Reshaping a minibinder against the DnaJ J domain

A protein surface that mixes charged and oily groups is an awkward partner, because covering the oily parts can also take water away from the charges. The J domain of the chaperone DnaJ from Shouchella clausii poses this problem. Its site spans helices rich in lysine and arginine, interspersed with aromatic rings, and a loop carrying a histidine, a proline and an aspartate.

Target sequence: DYYEVLGVDRNASVEEVKKAYRKLARKYHPDVNKEEDAEAKFKEVKEAYDTLSDPQKKARYDQFG

Starting binder, 84 residues: SEEFRKLRREIRRLFDASFDAESAEQFEKIARSLERVERRLARLEREYGPDNEEVEILRNRFEIAKIIYRIEFEDYLEKERKAQ

The two are predicted to dock like this:
Amino acid sequence: DYYEVLGVDRNASVEEVKKAYRKLARKYHPDVNKEEDAEAKFKEVKEAYDTLSDPQKKARYDQFG
Amino acid sequence: SEEFRKLRREIRRLFDASFDAESAEQFEKIARSLERVERRLARLEREYGPDNEEVEILRNRFEIAKIIYRIEFEDYLEKERKAQ
């Protein structure tokens, strides 16, 4: 669930999605986050942002998700 | 290889620099560097294939750095507009 990945409400504005992504990208960067799955988590945060920050992609995700 | 290591460091530097930038000149320098990294990464992708593990890691990190640059630059422009 991309909303859970970013820690934002389903009704979050694009600005809230941006703020969440900015914070998580910095926190989970693999140079800082040394967990075994760090690279995968970093990619997952990006995928969530790519989808939820674009109205067309968000609408499709919310419909078919 | 030394090229992969150098490119990884440059991508991290640009990721960090985007958060620290405070002027149009700084953002412009970062943008030019991102363009150079794109060209270097594209060459490595052609040489080693896009499925190469190190190339995939570099591409993912670079795409994230580009997203952060855009977010920080847009935030900078908004702050400049409000200061007027």

Every structure here was predicted, and effects on binding were computed from those models rather than measured. The binder met the target with its first and third helices. Each variant was made from the best design so far, the incumbent, and compared with it. All replacements were in the binder.

Arg12Leu, in the first helix, gave a predicted loss. Leucine still lay against His29 and Asp31 in the target's loop, but could not form the arginine's salt bridge to Asp31, and binder Arg61 lost its bridge to that aspartate too. Weaker charge pairing probably explained the result, and the starting design stayed.

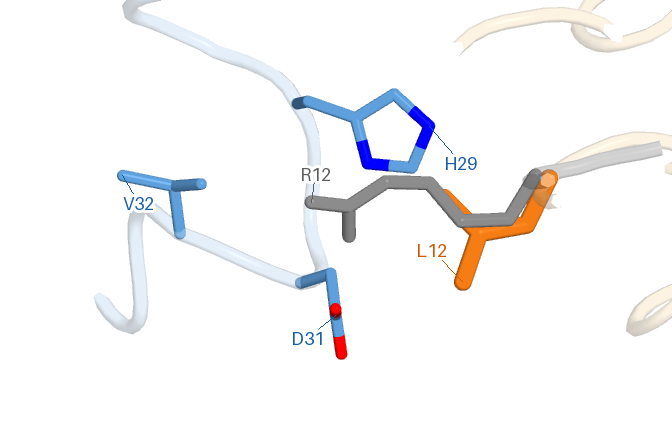
Arg12Leu beside target His29, Asp31 and Val32, with the old side chain gray, the new one orange and target residues blue. Only one of the repeated predictions is pictured each time, with dashes for its possible hydrogen bonds; the description keeps to bonds found in a majority of the models.

Arg12Leu + Phe19Tyr produced a predicted gain and became the incumbent. Tyrosine, also in the first helix, kept the phenylalanine's packing against target Arg22 and Arg26 and added a hydrogen bond to the Arg22 backbone. New salt bridges joined binder Arg8 to target Asp31, and binder Asp16 and Asp20 to target Arg26. Since Arg12Leu alone had hurt, the improvement pointed to the tyrosine, whose hydroxyl may have helped seat the helix.

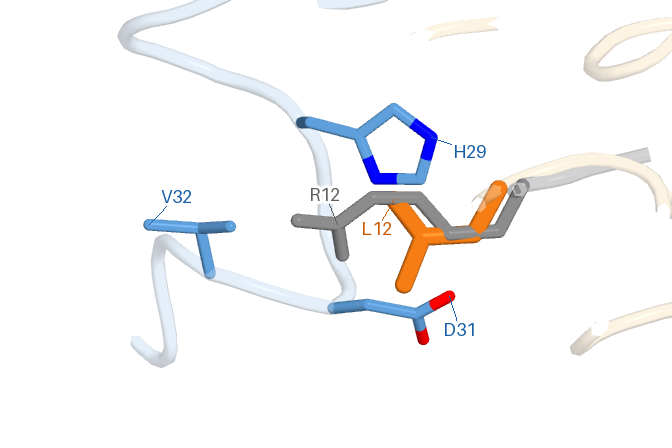
Arg12Leu with target His29, Asp31 and Val32.

Phe15Leu + Arg61Gln + Glu63Met brought a large predicted loss. The complex could not be modelled reliably, so the new contacts were unknown. Binder Phe15 had rested on target Ala25, Arg26 and His29, while Arg61, in the third helix, had paired with target Asp31 and Glu39. Losing the ring or the charge could have mattered.

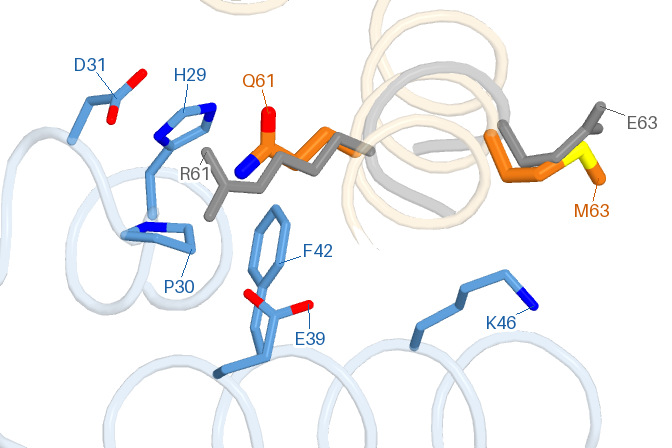
Arg61Gln and Glu63Met near target Pro30, Asp31, Glu39 and Lys46.

Arg8Tyr + Tyr19Trp + Glu72Asp also led to a large predicted loss. Tyr8 gave up the salt bridge to target Asp31 and found no lasting contact. Trp19 still packed on target Arg22 and Arg26 but lacked the backbone hydrogen bond, whereas Asp72 preserved the bridge to Arg22. The missing polar links were plausible causes, though their shares could not be separated.

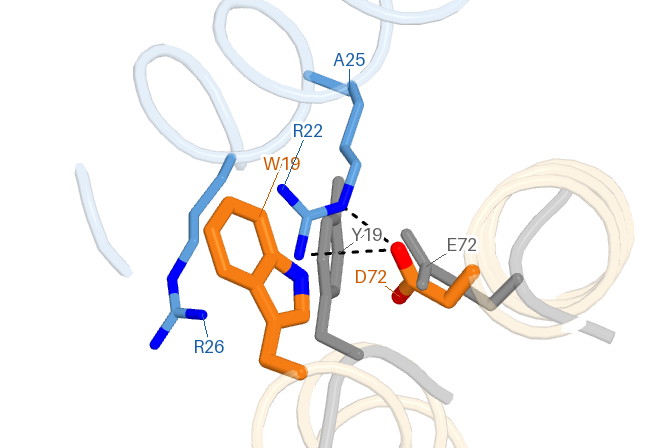
Tyr19Trp and Glu72Asp near target Arg22, Ala25 and Arg26.

With Tyr19Glu, the predicted loss was large. Glutamate formed a salt bridge to target Arg26, but binder Asp20 lost its own, and the ring's packing and hydrogen bond disappeared. An opposite charge was apparently a poor substitute for a flat surface laid against the arginines.

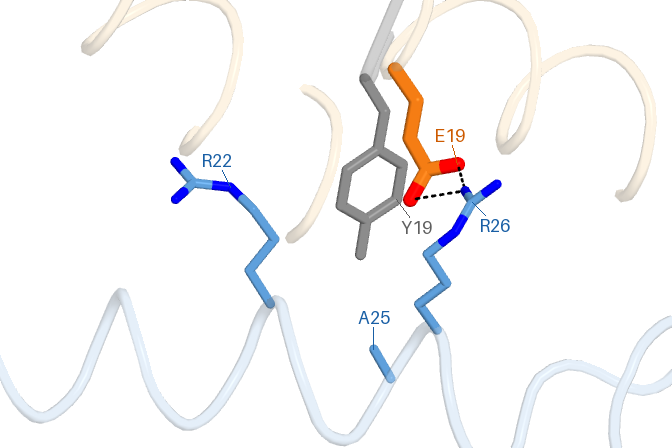
Tyr19Glu with target Arg22, Ala25 and Arg26.

Arg8Ile + Leu12Phe + Asp20Ser left predicted binding essentially unchanged, and the incumbent stood. Salt bridges from binder position 8 to target Asp31 and from position 20 to target Arg26 went, while the larger Phe12 reached target Val32. Either the added packing offset them or those bridges were worth little.

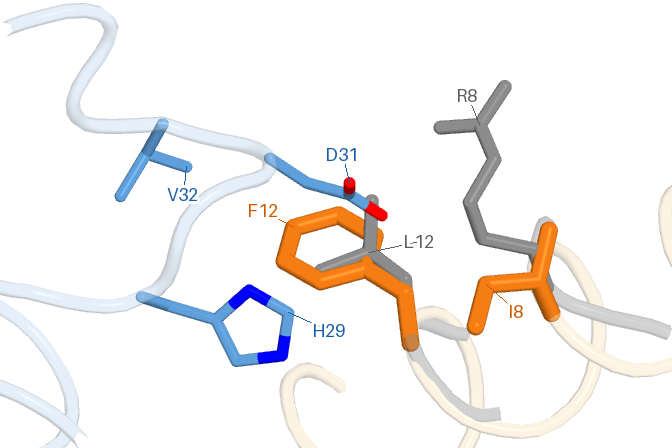
Leu12Phe and Arg8Ile beside target His29, Asp31 and Val32.

Tyr19Trp + Ile71Val caused a large predicted loss. No dependable binding arrangement emerged. The pair removed the tyrosine hydroxyl and shortened a third-helix side chain that had touched target Tyr21, Arg22 and Tyr49. Tryptophan had now featured in two poor variants, though never alone.

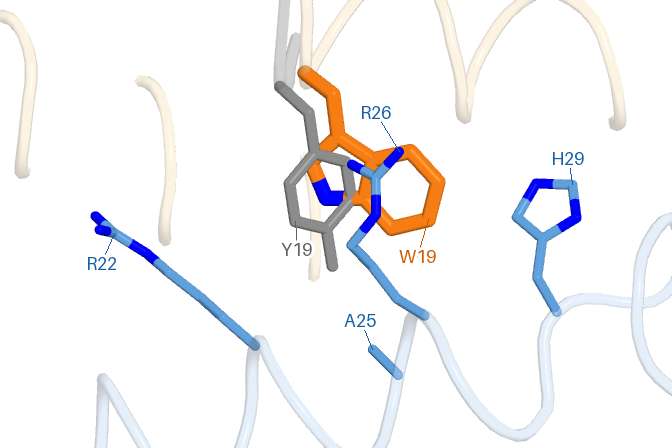
Tyr19Trp near target Arg22, Ala25, Arg26 and His29.

For Leu12His + Ile68Asn + Ile71Phe, the outcome was a large predicted loss. The binder's placement was again uncertain. Both isoleucines had lain against target Tyr21, so making one polar and the other bulkier may have spoiled that fit, but the histidine facing the target's loop could also have contributed.

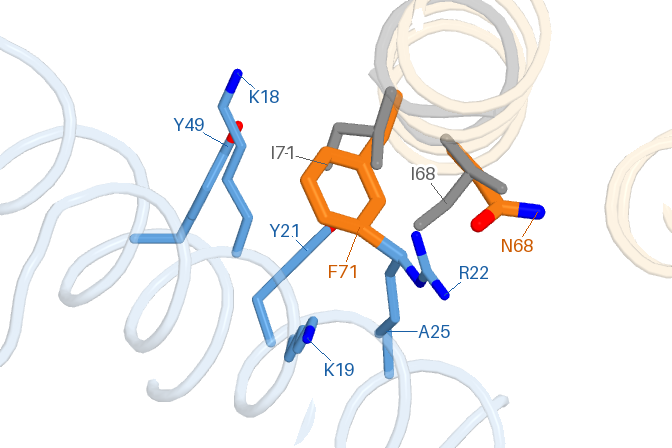
Ile71Phe and Ile68Asn near target Tyr21, Arg22 and Tyr49.

Phe15Leu + Asp20Ile resulted in a large predicted loss. Leucine retained contact with target His29 but no longer reached Ala25 or Arg26, and Ile20 could not pair with Arg26. Binder Arg8 and Asp16 also lost their salt bridges. Despite new hydrogen bonds from binder Asp16 and Tyr19, the first helix seemed less well seated.

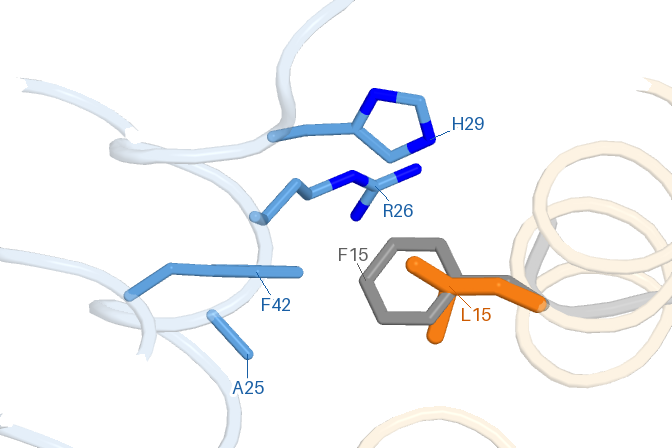
Phe15Leu with target Ala25, Arg26, His29 and Phe42.

Tyr19Asn came out as a large predicted loss. Asparagine touched and hydrogen-bonded to target Arg26 but left Arg22, and binder Asp16 and Asp20 no longer bridged to Arg26. As with glutamate, a smaller polar group apparently could not match a ring spanning both arginines.

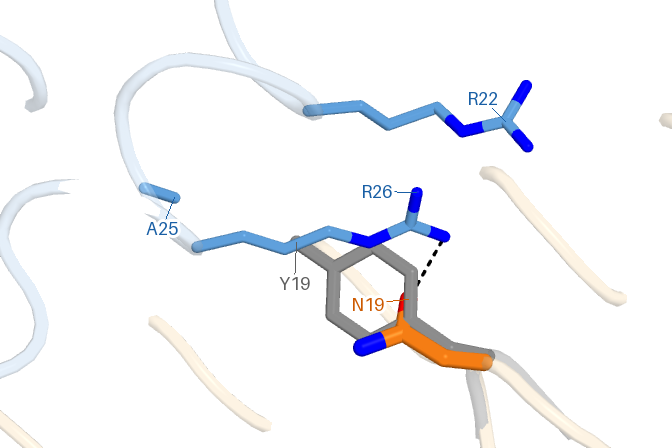
Tyr19Asn with target Arg22, Ala25 and Arg26.

Asn60Asp + Arg61Lys + Glu63Gln incurred a large predicted loss. Binder positions 60 and 63 only grazed the target before and after. Lys61 kept the salt bridge to target Asp31 but lost Glu39 and the packing on Pro30. Arginine's broad charged tip may be better able to span both acids, although this variant did not isolate it.

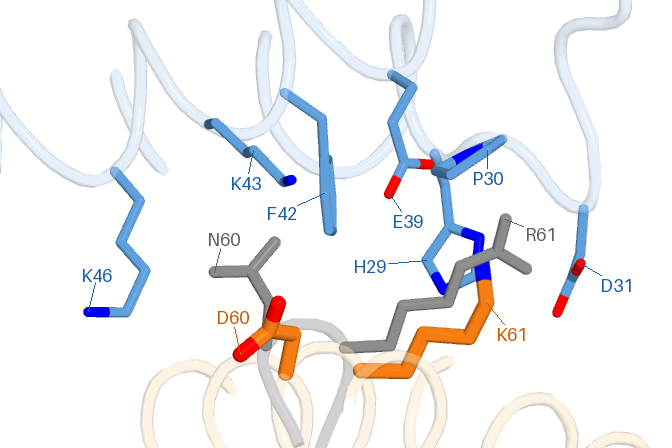
Arg61Lys and Asn60Asp near target Pro30, Asp31, Glu39 and Lys43.

Ile67Asn made no appreciable predicted difference and was not retained. Asparagine, in the third helix, still packed against target Tyr21 and Tyr49, and traded contact with Lys46 for hydrogen bonds to Tyr21 and Asp50. This spot evidently accepted a polar side chain, perhaps because hydrogen-bonding partners were close by.

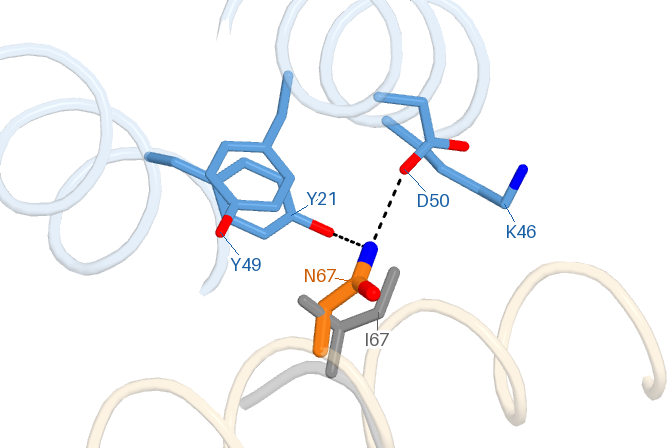
Ile67Asn among target Tyr21, Lys46, Tyr49 and Asp50.

Ile64Val yielded a predicted gain and was carried forward. Valine, one carbon smaller, packed on the same target residues, Phe42 and Lys46. Elsewhere, binder Arg8 lost its salt bridge and Ile71 lost some packing, so the contacts did not explain the improvement.

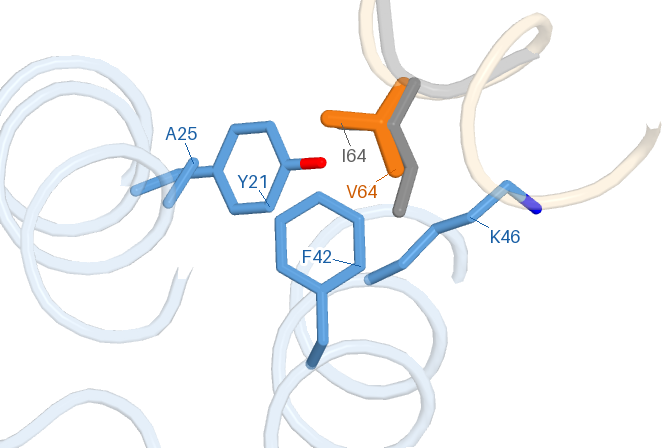
Ile64Val with target Tyr21, Ala25, Phe42 and Lys46.

Glu63Gly registered a predicted loss. In this incumbent the glutamate lay against target Lys46, which glycine hardly reached. Removing that packing was a plausible cause.

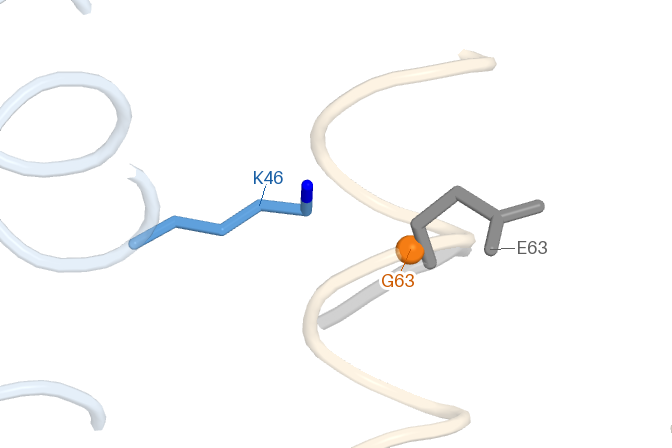
Glu63Gly beside target Lys46.

From Phe15Ile + Ile57His came a large predicted loss. The model gave no trustworthy placement for the binder. The pair exchanged the ring over target Ala25, Arg26 and His29 for a branched chain and altered a third-helix residue that had touched target Glu39. Neither change could be blamed separately.

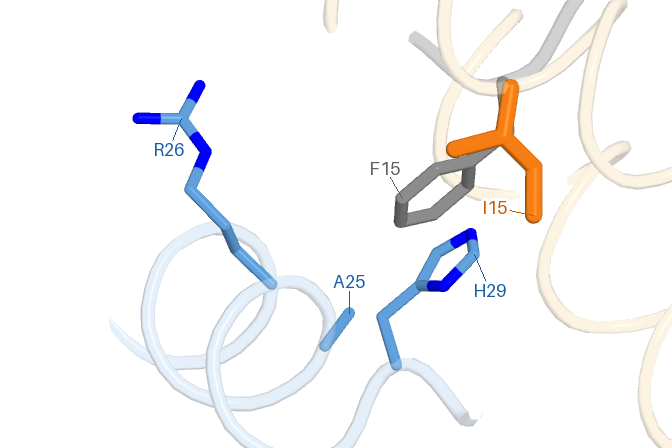
Phe15Ile near target Ala25, Arg26 and His29.

Phe15Leu by itself gave a large predicted loss. Leucine again touched target His29 but not Ala25 or Arg26, and a new hydrogen bond from binder Tyr19 to the Arg26 backbone did not compensate. This isolated position 15 and suggested that hydrophobicity was insufficient without the ring's reach, consistent with every earlier variant that had replaced it.

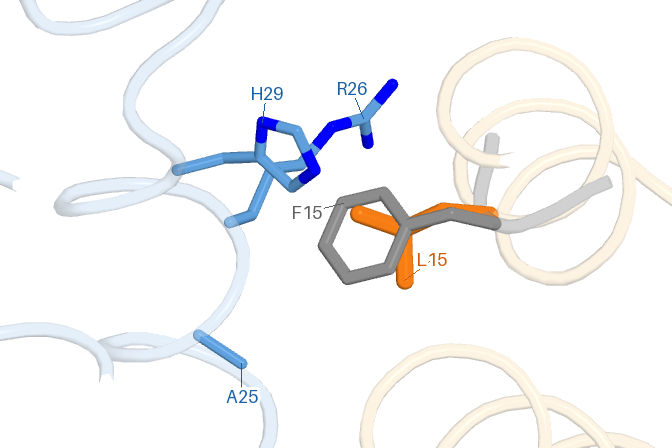
Phe15Leu with target Ala25, Arg26 and His29.

Asn60Leu + Lys66Glu + Ile67Asp delivered a predicted gain and took over as incumbent. Where Asn60 had packed only on target Lys43, leucine also covered Phe42 and Lys46. Asp67 kept the packing on target Tyr21 and Tyr49, hydrogen-bonded to Tyr21 and formed a salt bridge with Lys46, although it sat near the like charge of Asp50. Position 66 made no lasting target contact in either form. Binder Arg8 regained its salt bridge while Asp20 lost its own. Broader packing and the new charge pair may both have helped, but no replacement could be credited alone.

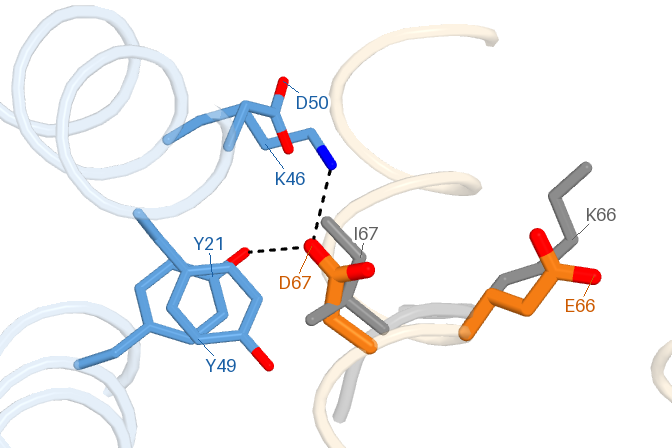
Ile67Asp and Lys66Glu near target Tyr21, Lys46, Tyr49 and Asp50.

Glu63Gly, made in this new background, was about neutral in the prediction and was not kept. Here the glutamate only brushed target Lys46, as did glycine. With binder Leu60 and Asp67 now engaging that lysine, there was presumably less to lose, which shows how a replacement's cost can depend on its neighbors.

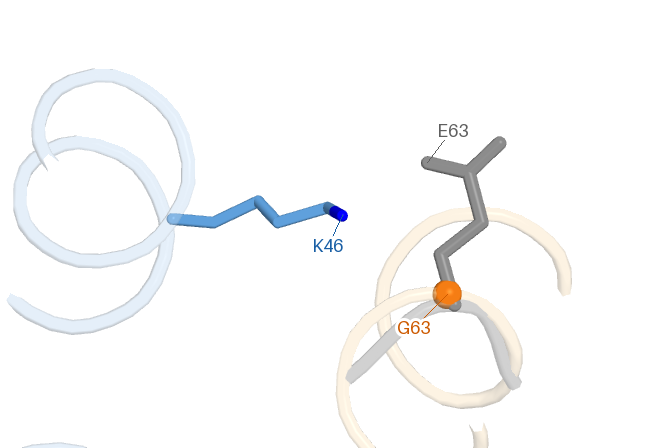
Glu63Gly next to target Lys46.

The best design overall carried Arg12Leu + Phe19Tyr + Asn60Leu + Ile64Val + Lys66Glu + Ile67Asp. It showed a large predicted gain over the start, and its interface was modelled with confidence.

Final binder: SEEFRKLRREILRLFDASYDAESAEQFEKIARSLERVERRLARLEREYGPDNEEVEILRLRFEVAEDIYRIEFEDYLEKERKAQ

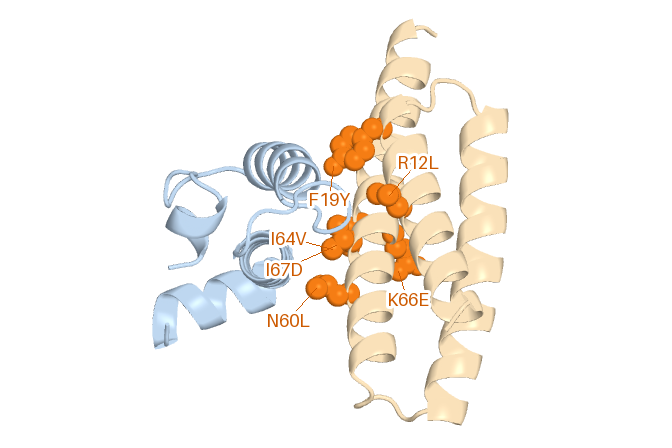
The final complex, with the target pale blue, the binder pale orange and side chains that differ from the start as orange spheres.

On the binder's first helix, the predictions favored aromatic rings: phenylalanine at 15 across target Ala25, Arg26 and His29, and tyrosine at 19, packing on Arg22 and Arg26 and hydrogen-bonding to the backbone. Leucine at 15 and glutamate or asparagine at 19 were the clearest things to avoid. Binder Arg8 and Asp16 supplied flanking charge pairs, and leucine at 12 was acceptable alongside Tyr19.

On the third helix, the predictions favored leucine at 60 and valine at 64 over target Phe42 and Lys46, and aspartate at 67 between target Tyr21 and Lys46, with only the valine's benefit shown in isolation. Arginine at 61, pairing with target Asp31 and Glu39, and isoleucines at 68 and 71, against target Tyr21, looked worth preserving, though they were only changed in combinations. Binder Glu72 and Glu74 paired with target Arg22 and Lys18. Overall, the models preferred well-fitted rings and aliphatic side chains with complementary charges around them, and disfavored giving up a ring's packing for a charge pair.